# Shaping a minibinder against a MarR regulator

The target is a DNA-binding transcriptional regulator of the MarR family, from Actinomycetes. Its site is mostly helical, with a short loop, and mixes hydrophobic side chains with polar and charged ones.

Target sequence: MTIAFGPQLIGRTEKSLNALLLRELAGTGVTEPQWVALTLTIVSPGDLAPIEQALKVGEPEARRQLDGLASLGLVDPATIEATPEGRALWQRIRATTTEIAADLFSDLPEADLLAAGRVLNTALTRADAMFAAGLSRSPEA

Starting minibinder, 71 residues: PDDYSEAEIRARLPEILEKMSRGDPIFFIFISDEIPDMSDDELRRIASGFPPEERRIALAVLRYIRKQLNQ

The predicted pose of the binder on its target:
């Protein structure tokens, strides 16, 4: 069954892609918040603030994510750095998600991918602007 | 030019990354997967979505993230 282009197709596509990614994470024992934290120990080693801000949590919750990763041997919670095992896991998940994206898109015409990107980026920008304008004008009912 | 110290880049990194992710942690997975393979032109396009006064630091942060993820 073909879904016409629009919000339904976009939403269904996003949910399907997220399900693939979450399945890969579930196979590793790493949760989504832990994945974000692990990535940030690679990007900005030694810093807790990026983890707090990315997860929209305070220091105790960010520390809990690091402690969970540490219990799996994936980070050193004292230094806020990925262990060799943590980086290896991160690279393995990244390689798998890269393969999934290639399987989905690599044989599609470049012109189609560019056009889809333009349309989706335009829609995203407009939707964000409409939401912001709605917040400033929203009636309480 | 991209003449920012690592300390300046790291100080701005959480804000830039959050704006790029739009506060969605799941989207963060896609960003971390794609950024390592992006060209400088692709990073400049992402940075062009930031306010003009932030584009140079945003590009510097994006290039730094790419570097860290490729190590």
């Amino acid at each position: 069954m073909t879904i016409a282009f629009g919000p339904q197709l976009i939403g269904r596509t996003e949910k399907s892609l997220n399900a693939l990614l979450l399945r890969e994470l579930a196979g590793t024992g790493v949760t989504e918040p832990q994945w974000v934290a692990l990535t940030l120990t690679i990007v900005s080693p030694g810093d807790l603030a990026p983890i707090e801000q990315a997860l929209k949590v305070g220091e105790p919750e960010a520390r809990r994510q690091l402690d969970g990763l540490a219990s799996l041997g994936l980070v050193d919670p004292a230094t806020i750095e990925a262990t060799p095992e943590g980086r290896a896991l991160w690279q393995r998940i990244r390689a798998t998600t890269t393969e999934i994206a290639a399987d989905l898109f690599s044989d599609l015409p470049e012109a189609d991918l560019l056009a889809a990107g333009r349309v989706l980026n335009t829609a995203l920008t407009r939707a964000d602007a409409m939401f912001a304008a709605g917040l400033s004008r929203s009636p309480e009912a | 030019p991209d003449d920012y110290s690592e300390a300046e880049i790291r100080a701005r990194l959480p804000e830039i990354l959050e704006k790029m992710s739009r506060g969605d942690p799941i989207f963060f997975i896609f960003i971390s997967d794609e950024i390592p393979d992006m060209s400088d032109d692709e990073l400049r396009r992402i940075a062009s979505g930031f306010p003009p006064e932030e584009r140079r630091i945003a590009l510097a942060v994006l290039r730094y993230i790419r570097k860290q993820l490729n190590q």

Every structure and binding outcome here is predicted by computer, and none is measured. Each candidate carries substitutions in the binder and is compared with the parent sequence, the best design up to that point.

## Helices 1 and 2 of the binder

Would you keep P14->E or drop it? Drop it; predicted binding suffers. Proline in helix 1 rests against the target's P50 and Q53. Glutamate keeps P50 but loses Q53, and brings a negative charge near the target's D47, a likely source of repulsion.

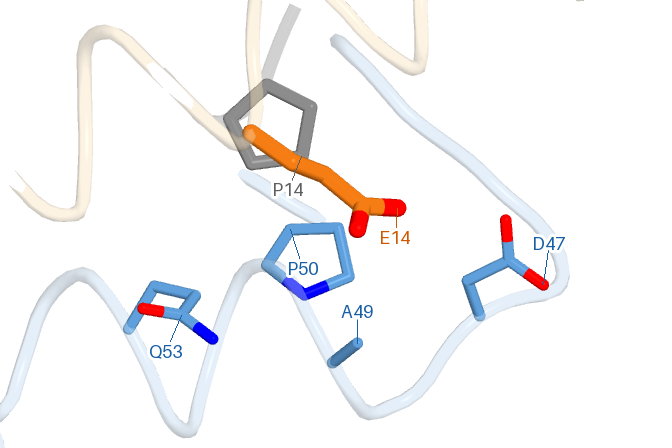
P14->E beside target D47, A49, P50 and Q53, with the old side chain gray, the new one orange and the target's residues blue. The close-ups each come from a single predicted structure, whose polar contacts are dashed; the text goes by what most predictions agree on, which may be fewer bonds.

What does F28->L/K67->R mean for binding? It is predicted to weaken. The phenylalanine in helix 2 lies against the target's V36, T39 and L40, whereas leucine only grazes V36, L40 and A54. Neither residue at binder position 67 holds a lasting contact. Looser packing may contribute, but the two substitutions are not separated.

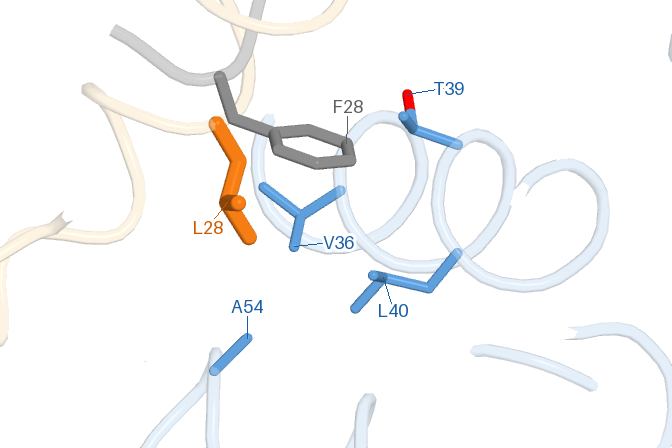
F28->L with target V36, T39, L40 and A54.

Is E18->D enhancing, neutral or detrimental? Enhancing, in the model, and it enters the parent sequence. Aspartate preserves the salt bridge to the target's K56 and packs against Q53 where glutamate makes a hydrogen bond. The binder's Q68 also gains a hydrogen bond to the target's V43 backbone. A shorter acid may hold the same charge pair with less flexibility to give up.

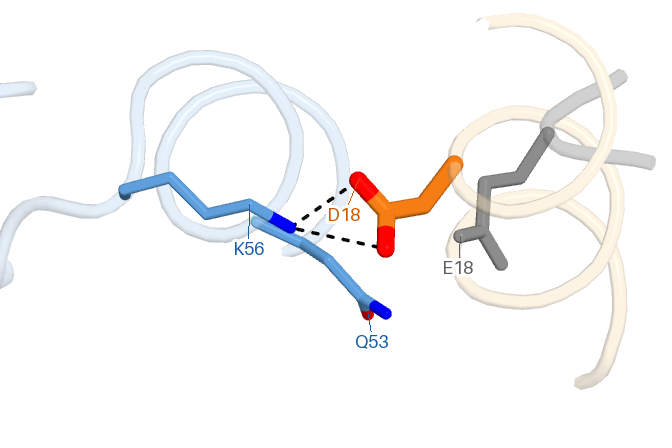
E18->D with target Q53 and K56.

True or false: R10->K/R22->V/P36->T costs the binder some binding? True; the predicted loss is large, and no reliable pose emerges. In the parent sequence, R10 pairs with the target's D47 and hydrogen-bonds to its P45 backbone, R22 pairs with target D128, and P36 leans on target R94. With all three disturbed together, none can be singled out.

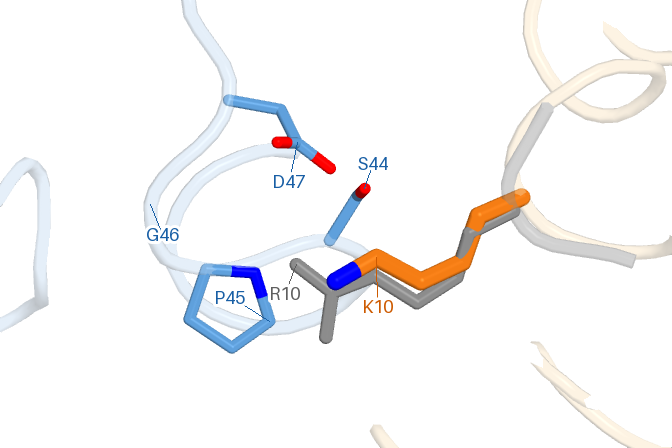
R10->K with target S44, P45, G46 and D47.

Does F28->I/R45->A/Q71->K help or harm? Neither, really; computed binding holds level and the parent sequence stays. Isoleucine keeps the target's A54 but gives up V36 and L40, while the binder's I29 picks up V36. Binder position 45 loses only a glancing contact, and K71 retains the backbone hydrogen bond to target R87. So losing the ring at 28 is not always costly, and cannot by itself explain the leucine candidate.

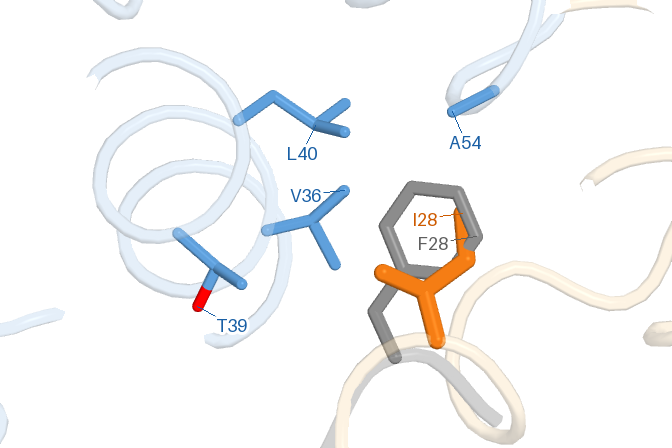
F28->I with target V36, T39, L40 and A54.

## Around helix 2 and the binder's tail

Would you expect N70->F to destabilise the complex? Yes, the prediction is much weaker binding. At this position in helix 4, neither asparagine nor phenylalanine touches the target consistently, so the contacts leave the drop unexplained.

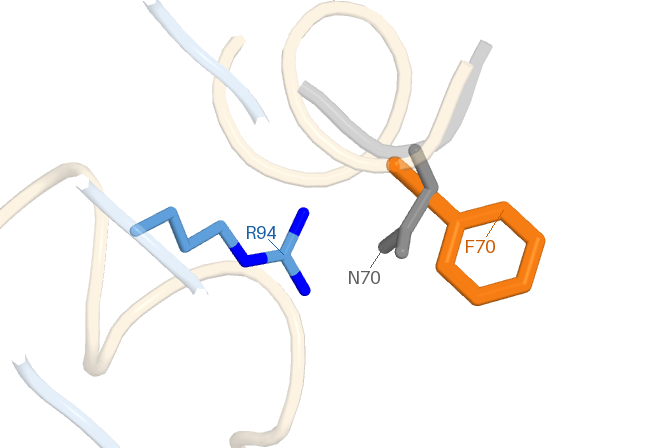
N70->F near target R94.

Is F30->W one to keep or to drop? Keep it; predicted binding improves, and the parent sequence now carries it. Phenylalanine in helix 2 packs only against the target's L21. Tryptophan spreads across L17, L21 and T97 and hydrogen-bonds to target N18. Its larger ring and indole NH seem to suit a hydrophobic patch with a polar edge.

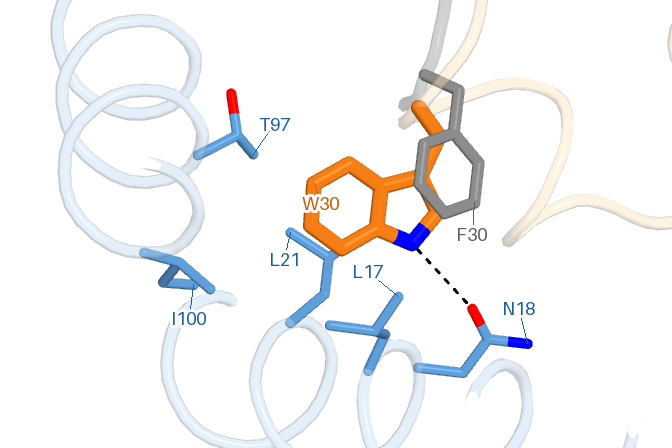
F30->W with target L17, N18, L21, T97 and I100.

How would you sum up D33->R/R45->K? Reduced binding is predicted. Aspartate packs against the target's W35, R94 and T97 and hydrogen-bonds to T97. Arginine touches just T97 and A101, and its positive charge may be unwelcome near R94. Binder position 45 stays clear of the target, making 33 the likelier cause.

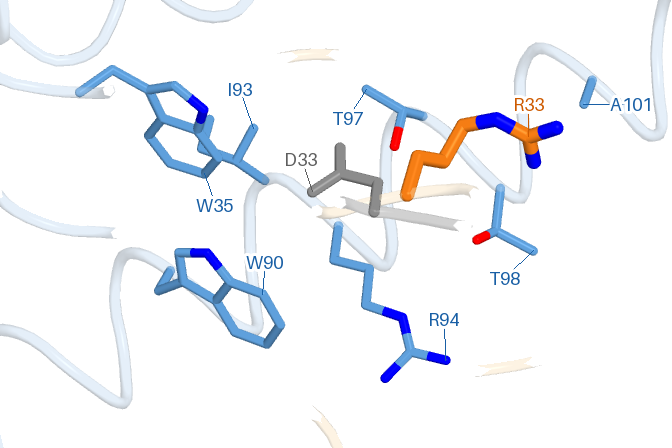
D33->R with target W35, W90, I93, R94, T97, T98 and A101.

Where does P14->L fall: enhancing, neutral or detrimental? Strongly detrimental, by prediction. Like glutamate, leucine keeps the target's P50 and loses Q53; here the binder's R10 also loses its salt bridge to target D47. Since charged and hydrophobic replacements both fall short, proline's compact shape probably matters.

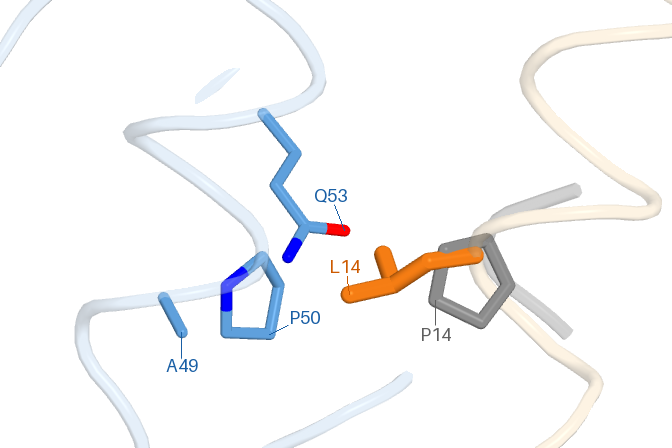
P14->L with target A49, P50 and Q53.

True or false: I29->T/D33->M sacrifices some binding? False; modelled binding rises, and both substitutions carry forward. Threonine keeps isoleucine's contacts with the target's L21 and W35. Methionine gives up the hydrogen bond to target T97 but lies along W35, W90, I93 and R94. A flexible, uncharged chain plausibly suits this largely hydrophobic surface better than either aspartate or arginine, though the gain belongs to the pair.

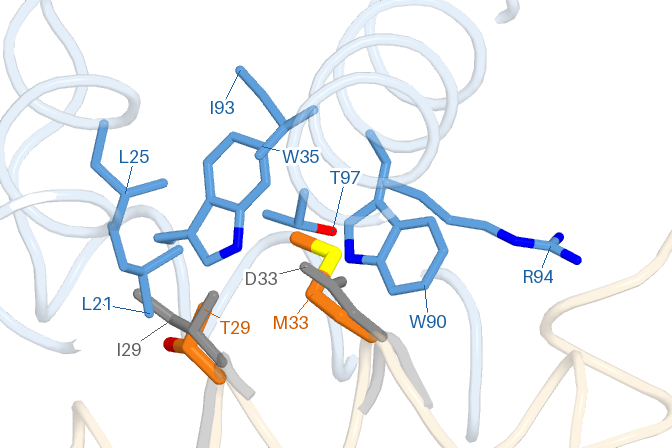
D33->M and I29->T with target L21, L25, W35, W90, I93, R94 and T97.

## Helix 4 and helix 1

Plainly, does N70->S help or harm? Neither; predicted binding barely moves, and asparagine stays. In this parent sequence N70 hydrogen-bonds to the target's R94. Serine loses that bond at no evident cost, so it appears dispensable.

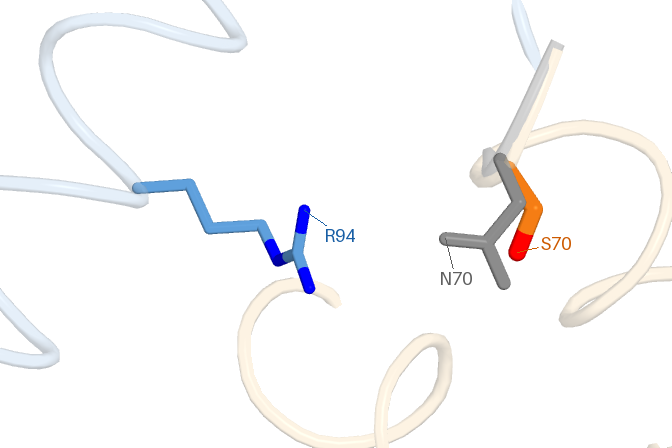
N70->S near target R94.

Should R45->A/I65->A/Q68->N destabilise the complex? No, it is predicted to be more stable, and this becomes the parent sequence. Alanine at 65 only brushes the target's V43, where isoleucine packs against it. N68 still packs on V43, and its hydrogen bond goes to the V43 backbone instead of I42's. Binder position 45 makes no lasting contact. Smaller side chains may let the binder settle differently, since its D18 gains a hydrogen bond to target Q53 and its P14 reaches target A49, but no single substitution earns the credit.

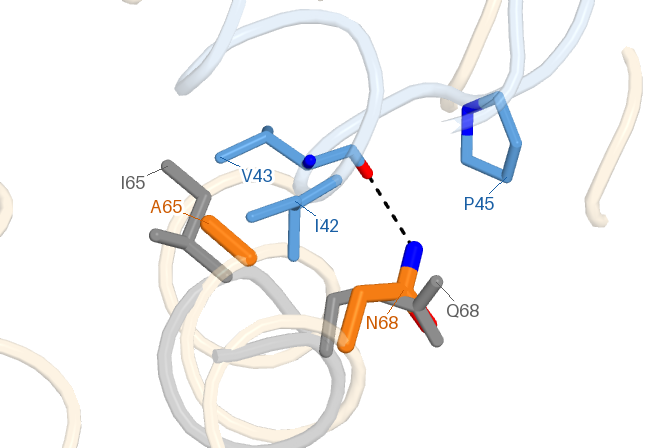
Q68->N and I65->A with target I42, V43 and P45.

Would you keep L13->F or let it go? Let it go; predicted binding falls sharply. Leucine in helix 1 sits against the target's S44 and P50, and phenylalanine adds V43. Yet the binder's F28 loses target V36 and T39, and its T29 loses target L21. The extra bulk seems to shift helix 2 from its seat.

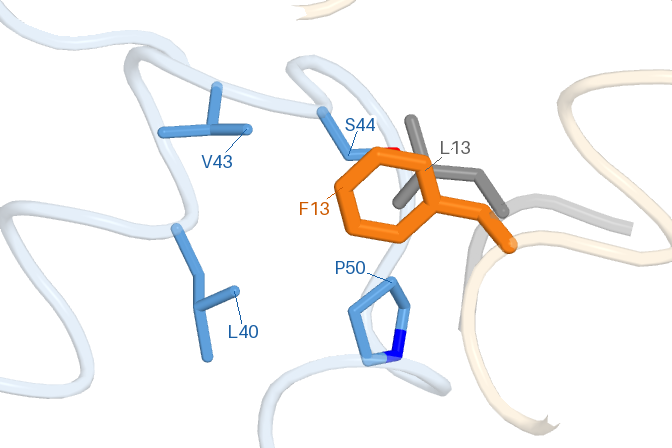
L13->F with target L40, V43, S44 and P50.

What is the consequence of L69->D? Greatly reduced binding, in the model. Leucine in helix 4 packs against the target's I42, V43 and W90. Aspartate retains W90 and even forms a salt bridge with target R94, but abandons I42 and V43. The new charge pair apparently cannot repay the lost hydrophobic packing.

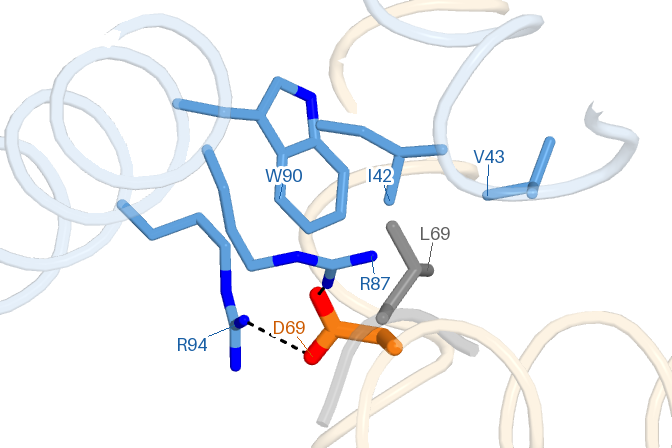
L69->D with target I42, V43, R87, W90 and R94.

How would you classify Q71->S: enhancing, neutral or detrimental? Neutral, as computed, so glutamine stays. The binder's terminal residue keeps its backbone hydrogen bond to the target's R87, and serine adds another to the same residue without clear benefit. A backbone contact asks little of the side chain, which fits the lysine candidate too.

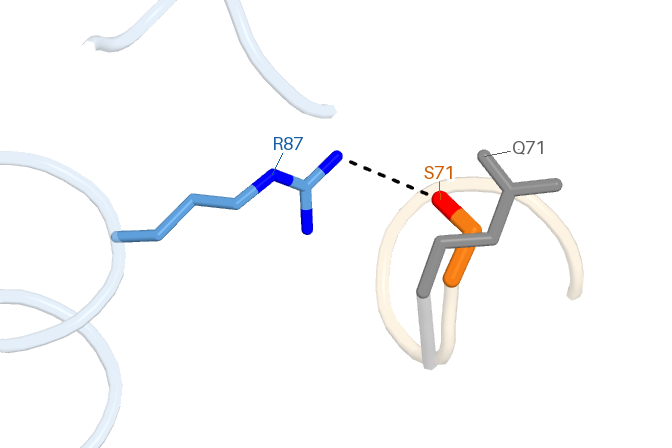
Q71->S with target R87.

True or false: R10->D/I26->G/L69->R gives up binding? True; the predicted loss is severe, and the model cannot place the binder with confidence. Aspartate reverses the charge that pairs with the target's D47, glycine removes the side chain lying on target N18 and L22, and arginine brings charge to the target's I42, V43 and W90 patch. Any of these could contribute.

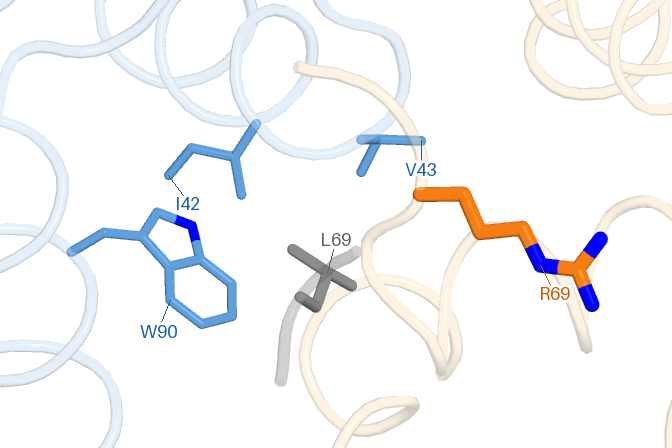
L69->R, laid onto the parent sequence's pose, with target I42, V43 and W90.

## What this target asks of a binder

The best design carries E18->D/I29->T/F30->W/D33->M/R45->A/I65->A/Q68->N. It is predicted to bind far better than the starting design, with a confidently modelled interface.

Its sequence: PDDYSEAEIRARLPEILDKMSRGDPIFFTWISMEIPDMSDDELRAIASGFPPEERRIALAVLRYARKNLNQ

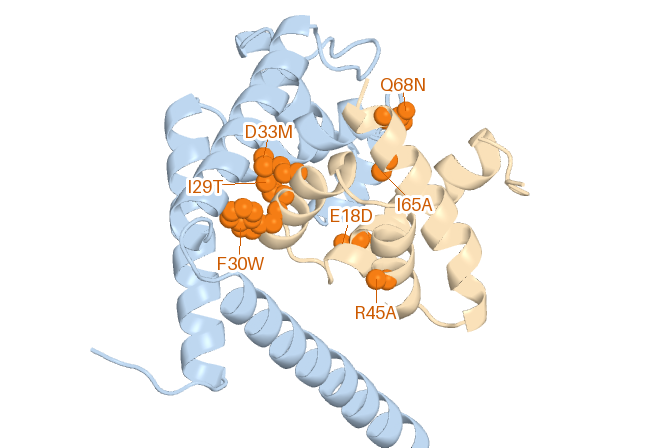
The whole final complex, with the target pale blue, the binder pale orange and the side chains that differ from the start as orange spheres.

The predictions favor a hydrophobic centre on the binder's helix 2: tryptophan at 30 against target L17, L21 and N18, and methionine at 33, tested alongside threonine at 29, against target W35 and I93. F28 covers target V36, T39 and L40, though the evidence for needing a ring there is mixed. Helix 4 does best with leucine at 69 against target I42, V43 and W90, and with smaller residues at 65 and 68, tested as a group.

In helix 1, the predictions favor leucine at 13, proline at 14 and aspartate at 18 facing target K56. The binder's R10, R22 and D37 pair with target D47, D128 and R94, though none is tested alone. Position 71 is tolerant, and 70 accepts a small polar residue.

The changes to avoid, by these predictions, are phenylalanine at 13 or 70, replacing P14, charge at 69 and probably arginine at 33. An added contact is no guarantee of better predicted binding when it comes at the expense of packing already in place.